# Side-chain swaps in a nanobody against holo-ACP synthase

The target is holo-ACP synthase from Flavobacteriales.

Target sequence: MISVGNDIEEVSRFRRLLEIKPQMLQRIFSQYEWEYSLSKNQAQTLAGIWCAKEAVVKAVFNIKTIDVLDVQIQHHKSGAPYVFDILHFEMFANFEFSISISHTKNYATAICIVQKLF

Starting nanobody, numbered sequentially along the chain: QVQLVESGGGLVQAGGSLRLSCAVSGRTSDIFFMGWFRQAPGKEREFVAGITLDNGYPYVADSAKGRFTISRDNAKNSVYLQMDSLKPEDTALYYCAAQEYGKFIHPTNPARYHYWGQGTQVTVSS

Co-folded model of the target and the binder:
């Protein structure tokens, strides 16, 4: 079984939310994700992480309905993103998640491919 | 090949503290995430705490939050579990485990861990 999800988002939405309602964003992103974004272009980085979370949610939609809050995105030292936990769902033990994030000045996008290994 | 060796277990009074250590040897460059699990008699293994070796991000189970602290020392290839305010229900065999680099880390699922230690006994008396 292979399933795919993707998402695209305007970076300006996150720039505005950072100025007006930063506490709302802090509730959506994990402490790790928030701290990671502080050392980067924060609006662009958060938009990319959001797209990755949404891509994961969409990729598993016909298997299990989950929330973006159930998903954490982390980065290897190389900068490559990966999925770090989907909140307490044992059913994903035999699954593999592959994600990729891209940005321009104005947009972020992400794709998730989910594969059941057995 | 990777080998994990736990140490620091023992007998302690309720309210006391212990520090568990996990020494990693062999081909350690492929290890990305390390976790501590525990198993009481007649119960399933359960996740206690874990840490990402790359960035040092800790992940602690709800039952251990505020009482247990996980840390790493990459120079010594070691991970530590500081256990404070111990309770009799913390009595268990404690295992160190490791996940290799991958695209998905599932910290609480034992099936995702590639290497396991032999365990160290923690006994908390009232």
């Amino acid at each position: 079984m292979i399933s795919v999800g993707n998402d695209i988002e305007e970076v300006s939405r996150f720039r505005r939310l950072l100025e007006i309602k930063p506490q709302m964003l802090q509730r959506i992103f994990s402490q790790y994700e928030w701290e990671y974004s502080l050392s980067k272009n924060q609006a662009q980085t958060l938009a990319g992480i959001w797209c990755a979370k949404e891509a994961v949610v969409k990729a598993v939609f016909n298997i299990k309905t989950i929330d973006v809050l159930d998903v954490q995105i982390q980065h290897h030292k190389s900068g490559a993103p990966y999925v770090f936990d989907i909140l307490h769902f044992e059913m994903f033990a035999n699954f593999e998640f592959s994600i990729s994030i891209s940005h321009t000045k104005n947009y972020a996008t992400a794709i998730c491919i989910v594969q059941k290994l057995f | 090949q990777v080998q994990l060796v736990e140490s620091g277990g023992g007998l302690v009074q309720a309210g006391g503290s212990l520090r568990l250590s996990c020494a990693v040897s062999g081909r350690t460059s492929d290890i990305f995430f390390m976790g501590w699990f525990r198993q009481a008699p007649g119960k399933e293994r359960e996740f206690v705490a874990g840490i990402t070796l790359d960035n040092g991000y800790p992940y602690v189970a709800d039952s251990a939050k505020g009482r247990f602290t996980i840390s790493r020392d990459n120079a010594k290839n070691s991970v530590y579990l500081q256990m404070d305010s111990l309770k009799p229900e913390d009595t268990a065999l404690y295992y160190c485990a490791a996940q290799e680099y991958g695209k998905f880390i599932h910290p609480t699922n034992p099936a995702r861990y590639h290497y396991w230690g032999q365990g160290t006994q923690v006994t908390v008396s009232s």

All structures and binding outcomes here are computed predictions, with no experimental measurement behind them.

## Trial 1. Positions 57 and 107

The starting design is the first running best. Its tyrosine 57 changes to methionine and proline 107 to asparagine. Tyr57, in the CDR2 loop, rests against target Tyr32 and Phe84, while Pro107, in CDR3, lies on target Phe84 and Asp85.

Against the running best, the pair is predicted to make a poorer binder. The variant cannot be placed reliably on the target. Replacing two rings may weaken packing around Phe84, but neither swap is tested alone. Both are dropped.

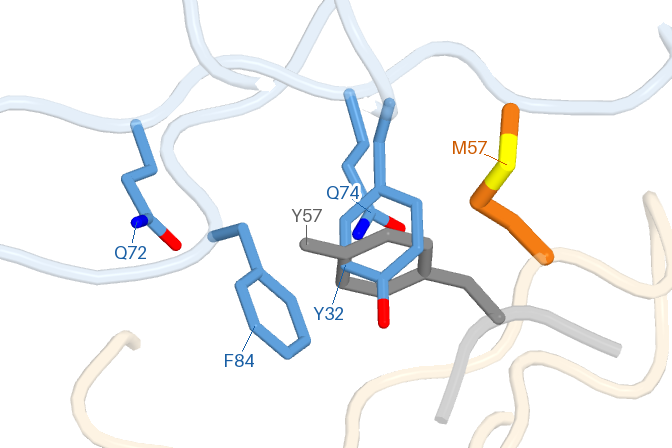
Tyrosine 57 to methionine near target Tyr32 and Phe84, with the old side chain gray, the new one orange and target residues blue. Dashes in these pictures mark polar contacts in a single prediction; a bond that most other predictions lack is treated as absent in the text.

## Trial 2. Positions 32 and 108

The binder's phenylalanine 32 changes to asparagine and threonine 108 to leucine. Phe32, in CDR1, packs against target His76 and Tyr82; Thr108, in CDR3, has no consistent partner.

With these swaps introduced, predicted affinity holds roughly steady. Asn32 only grazes the same two residues, and Leu108 brushes target His88. Either the ring contributes little or the swaps offset each other. Neither is kept.

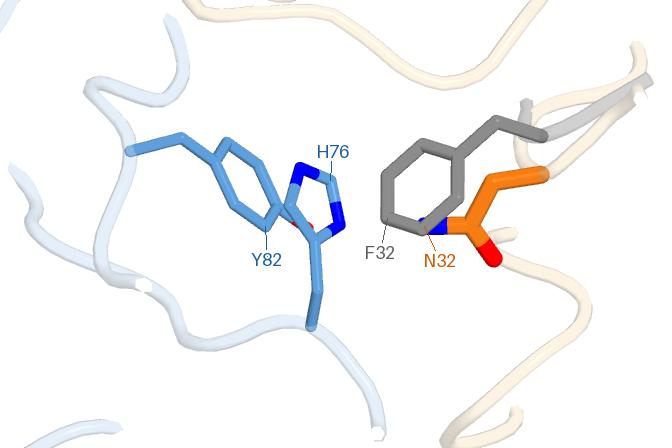
Phenylalanine 32 to asparagine, beside target His76 and Tyr82.

## Trial 3. Positions 104 and 112

In CDR3, phenylalanine 104 changes to tryptophan and arginine 112 to tyrosine. Phe104 sits among target Val83, Asp85, Ile86 and Phe97. Arg112 forms a salt bridge with target Glu96 and hydrogen bonds to the backbone of Ala93 and Phe95.

This variant is dropped, as it is predicted to bind worse. No dependable bound structure emerges. Tryptophan may be too bulky, and tyrosine cannot supply arginine's charge; either could be responsible.

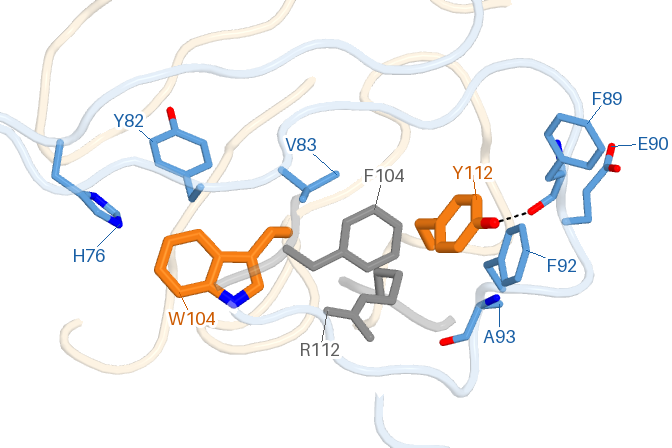
Phenylalanine 104 to tryptophan and arginine 112 to tyrosine, near target Val83, Phe92 and Ala93.

## Trial 4. Positions 57 and 103

The binder's tyrosine 57 changes to histidine and lysine 103 to leucine. Tyr57 contacts target Tyr32 and Phe84. Lys103, in CDR3, leans on target Ser98 and shares a backbone hydrogen bond with Val83.

Predicted affinity after these swaps is reduced, and the starting design stays. The variant's position on the target is too uncertain for contacts to explain the loss.

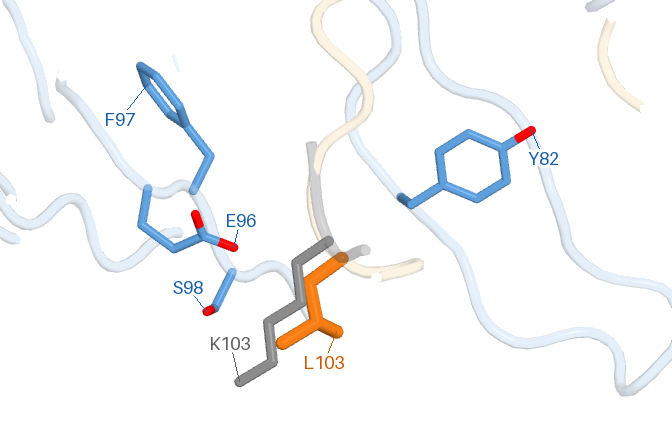
Lysine 103 to leucine, near target Tyr82, Glu96 and Ser98.

## Trial 5. Position 103

The binder's lysine 103 changes to glycine, removing the side chain that meets target Ser98.

The swap is predicted to make the nanobody bind better. Gly103 keeps the backbone bond with target Val83 and adds one from its own backbone to Glu96. Glycine's small size and flexibility probably let the loop settle more comfortably against the target strand. This variant becomes the running best.

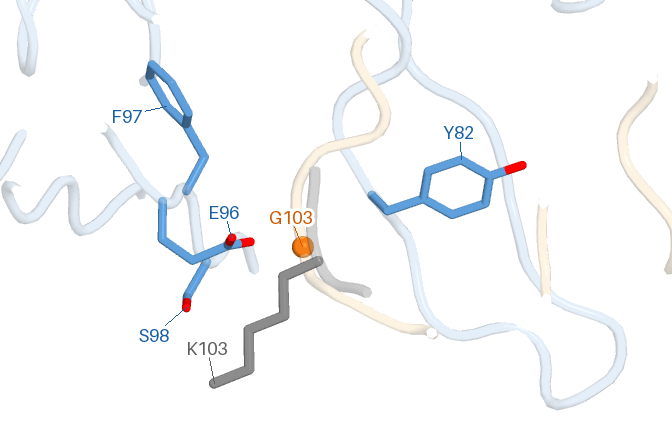
Lysine 103 to glycine, near target Tyr82, Glu96 and Ser98.

## Trial 6. Positions 33 and 106

Phenylalanine 33 changes to tyrosine in CDR1, and histidine 106 to serine in CDR3. Phe33 lies against target Phe84, and His106 hydrogen bonds to target Asp85.

After these swaps, predicted affinity is much higher. Tyr33 retains the packing, while Ser106 scarcely reaches Asp85. The new contacts appear in CDR2: Asp54 packs against and hydrogen bonds to target His76, and Asn55 trades its bond to target Tyr32 for one to the His75 backbone. Binder Tyr101 and Asn109 lose some packing. The loops may be seated better overall, though neither swap can take sole credit. Both carry forward.

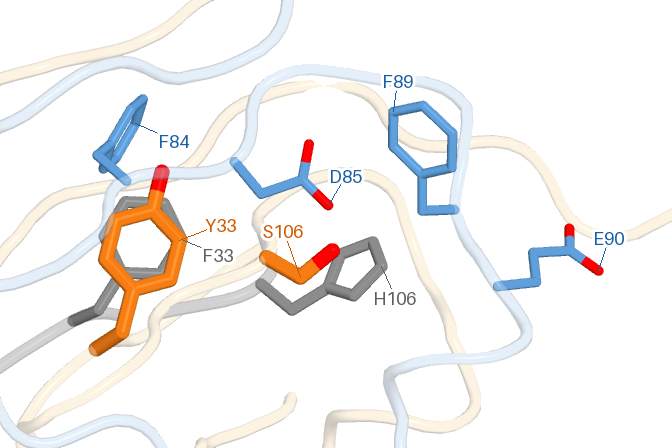
Histidine 106 to serine and phenylalanine 33 to tyrosine, near target Phe84 and Asp85.

## Trial 7. Positions 57 and 103

The binder's tyrosine 57 changes to phenylalanine and glycine 103 to serine. Tyr57 now touches target Tyr32, Gln74 and Phe84, and the Gly103 backbone bonds to target Val83 and Glu96.

Against the running best, the pair is predicted to make a far poorer binder. Phe57 retains only Tyr32. Ser103 adds a bond to the target's Phe97 backbone, but CDR2 loses its bonds to target His75 and His76. Those losses may outweigh the contacts gained. Neither swap is kept.

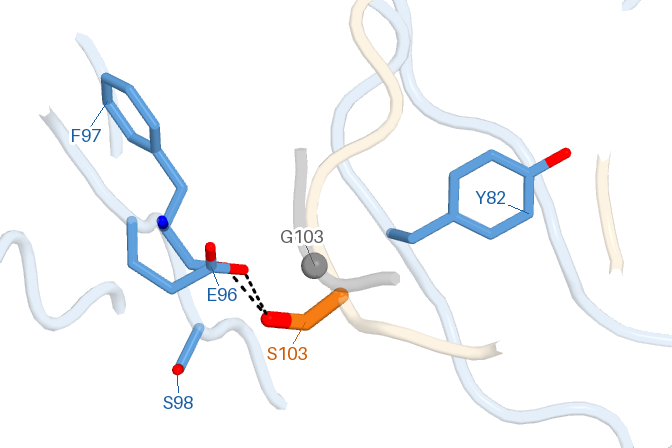
Glycine 103 to serine, near target Glu96, Phe97 and Ser98.

## Trial 8. Positions 104 and 108

The binder's phenylalanine 104 changes to tyrosine and threonine 108 to methionine. Phe104 now packs among target Val83, Asp85, Phe92 and Phe97, and Thr108 bonds to the target's Ile86 backbone.

With these swaps introduced, predicted affinity rises. Tyr104 keeps that packing and extends it to Ile86, while Met108 makes no lasting contact. Binder Ser106 gains bonds to target Asp85 and the Phe84 backbone, and binder Asp54 to the Lys77 backbone, although positions 103 and 104 lose their backbone bonds to target Glu96. Fuller coverage of the hydrophobic patch is a plausible reason, but either swap could drive it. Both enter the running best.

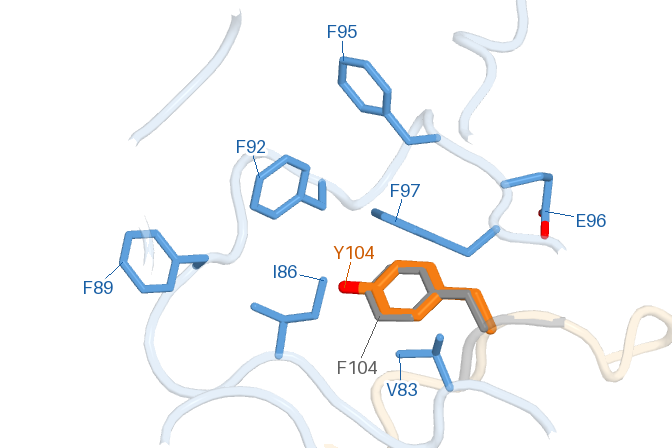
Phenylalanine 104 to tyrosine, among target Val83, Ile86, Phe92 and Phe97.

## Trial 9. Positions 32 and 103

The binder's phenylalanine 32 changes to leucine and glycine 103 to lysine. Phe32 rests on target His76 and Tyr82, and Gly103 pairs with the target's Val83 backbone.

This variant is expected to bind worse and is set aside. Leu32 loses Tyr82, while Lys103 adds contacts with target Glu96 and Ser98. The result agrees with the preference for glycine in trial 5, though the missing ring may also matter.

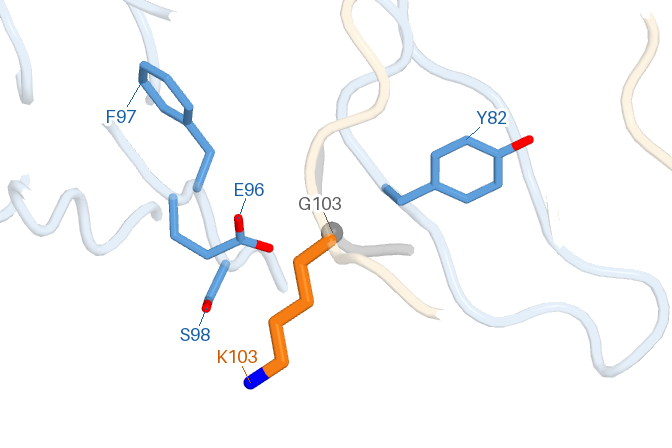
Glycine 103 to lysine, near target Tyr82, Glu96 and Ser98.

## Trial 10. Positions 103 and 112

The binder's glycine 103 changes to leucine and arginine 112 to histidine. Gly103 bonds to target Val83, and Arg112 holds target Ala93, Phe95 and Glu96.

Computed affinity after these swaps is sharply reduced, so both are dropped. Leu103 keeps the backbone bond and reaches target Ser98, but neighboring Tyr104 loses target Ile86 and Phe92. His112 keeps the Phe95 bond and touches target Leu117 but forms no salt bridge. Crowding and lost charge may both contribute.

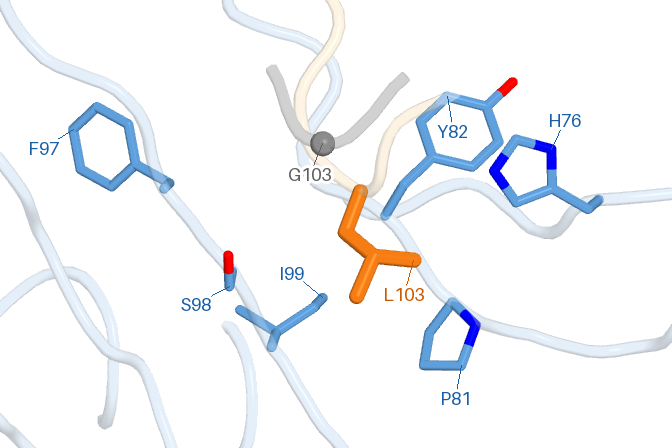
Glycine 103 to leucine, near target Tyr82, Phe97 and Ser98.

## Trial 11. Position 59

In CDR2, tyrosine 59 changes to leucine. The tyrosine ring lies against target Phe84.

The swap is predicted to make the nanobody bind far worse. Leu59 finds no stable contact, and binder Ser106 loses its backbone bond with Phe84, although binder Ile105 gains one with target Asp85. A flat ring probably fits Phe84 better than a shorter, branched chain does. Tyr59 stays.

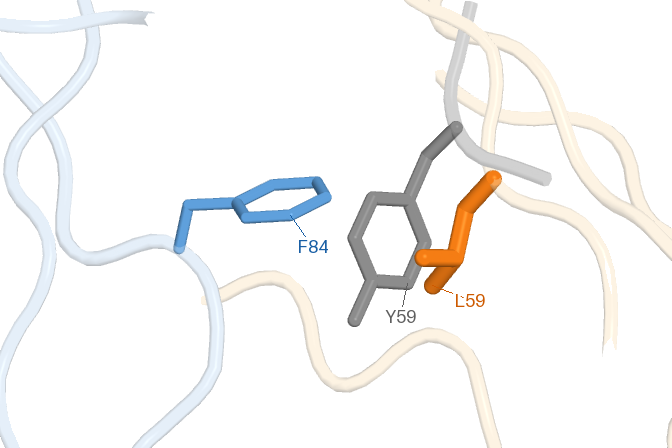
Tyrosine 59 to leucine, beside target Phe84.

## Trial 12. Positions 101 and 102

In CDR3, tyrosine 101 changes to lysine and glycine 102 to arginine. Tyr101 only skims target Glu96, and Gly102 lightly touches target His76 and Tyr82.

After these swaps, modelled affinity is about the same. Lys101 has no regular partner, Arg102 lies against Glu96, and binder Gly103 regains its bond to that residue. These contacts apparently bring little net benefit, and the running best stands.

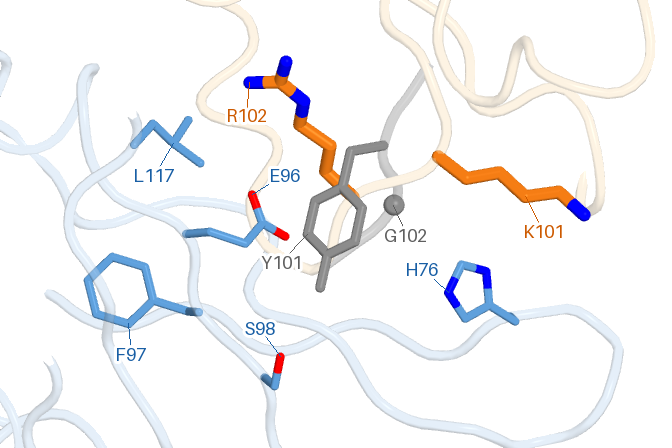
Glycine 102 to arginine and tyrosine 101 to lysine, near target His76, Glu96 and Leu117.

## Trial 13. Positions 59 and 111

The binder's tyrosine 59 changes to tryptophan and alanine 111 to serine. Tyr59 meets target Phe84, while Ala111, in CDR3, grazes target Ala93.

This variant is discarded, with weaker predicted binding. Both new residues keep the old partners, so the contacts do not explain the decline.

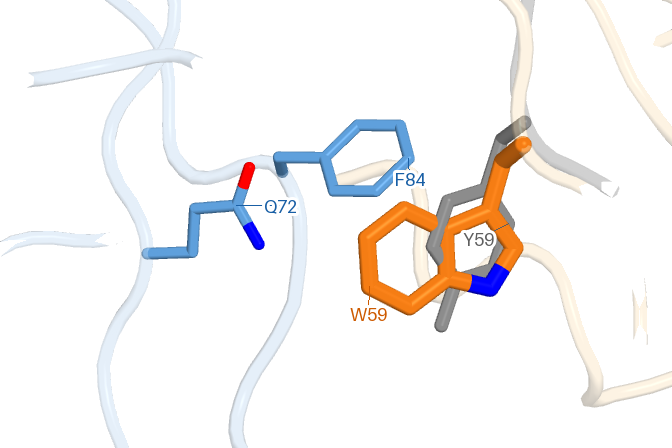
Tyrosine 59 to tryptophan, near target Gln72 and Phe84.

## Trial 14. Positions 59 and 102

The binder's tyrosine 59 changes to leucine and glycine 102 to isoleucine. Tyr59 rests on target Phe84, and Gly102 brushes target His76 and Tyr82.

Against the running best, the pair is predicted to make a much poorer binder. Leu59 does reach Phe84 here, and Ile102 engages His76. However, binder Ser106 again loses its backbone bond with Phe84, and Tyr104 and Pro107 lose some packing. Given trial 11, leucine is the likelier cause. Neither swap is kept.

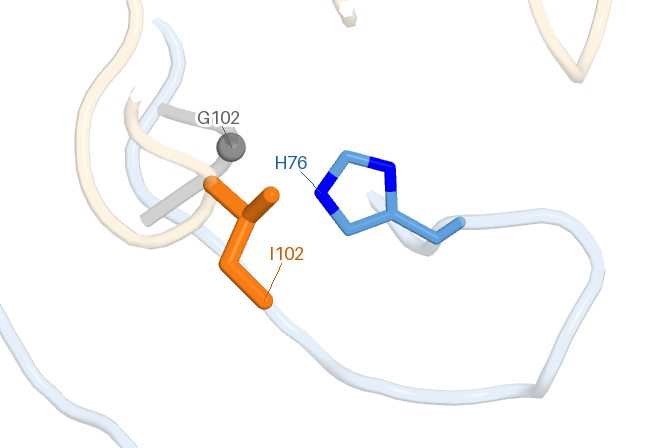
Glycine 102 to isoleucine, beside target His76.

## Trial 15. Position 112

The binder's arginine 112 changes to leucine. Arg112 pairs with target Glu96, packs against Ala93 and bonds to the backbone of Ala93 and Phe95.

With leucine introduced, predicted affinity falls steeply. Only the Ala93 packing survives. Because this swap comes alone, it points to arginine's charged, hydrogen-bonding tip as the important feature. Arg112 stays.

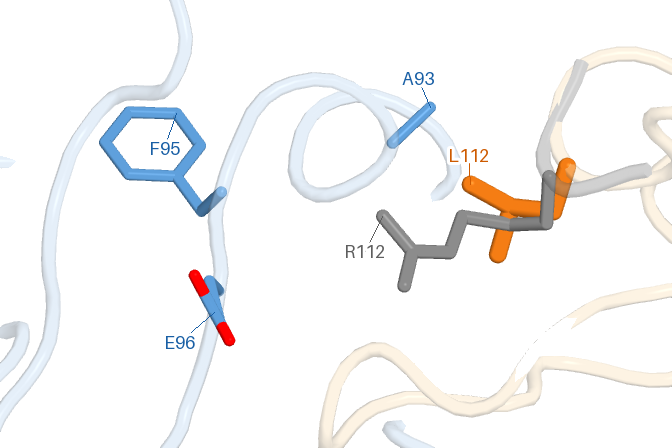
Arginine 112 to leucine, near target Ala93, Phe95 and Glu96.

## The resulting design

The overall best is the trial 8 variant, predicted to bind far better than the start, with a confidently modelled interface. It carries phenylalanine 33 to tyrosine, lysine 103 to glycine, phenylalanine 104 to tyrosine, histidine 106 to serine and threonine 108 to methionine.

Final sequence: QVQLVESGGGLVQAGGSLRLSCAVSGRTSDIFYMGWFRQAPGKEREFVAGITLDNGYPYVADSAKGRFTISRDNAKNSVYLQMDSLKPEDTALYYCAAQEYGGYISPMNPARYHYWGQGTQVTVSS

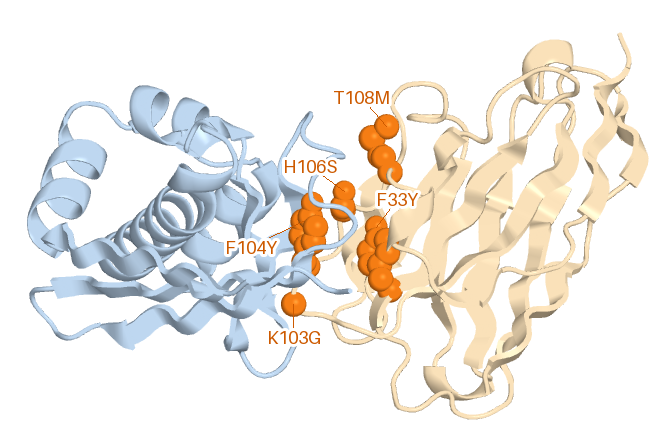
The final complex, with the target pale blue, the binder pale orange and side chains that differ from the start as orange spheres.

## What this target wants from a binder

The predictions favor a CDR3 that lies along the target strand from Tyr82 to Ile86, held by backbone bonds from Gly103, Ile105 and Ser106. Glycine is preferred at 103, with Tyr104 covering the adjacent hydrophobic patch. Binder Tyr33, Tyr59, Ile105 and Pro107 surround target Phe84 with rings and nonpolar surface. Polar contacts secure the flanks: binder Asp54 and Asn55 meet target His75 through Lys77, and Arg112 meets target Glu96 and the nearby backbone. Tyr33 with Ser106, and Tyr104 with Met108, are supported only as pairs.

The predictions most clearly disfavor leucine at binder position 59 or 112, and lysine at 103. Every other replacement of Tyr59, Gly103 or Arg112, and every replacement of Tyr57, also fares worse, though always alongside a second swap. Positions 32, 101 and 102 appear more tolerant. Overall, the predictions favor preserving the aromatic packing, the strand pairing and the arginine salt bridge over adding contacts at their expense.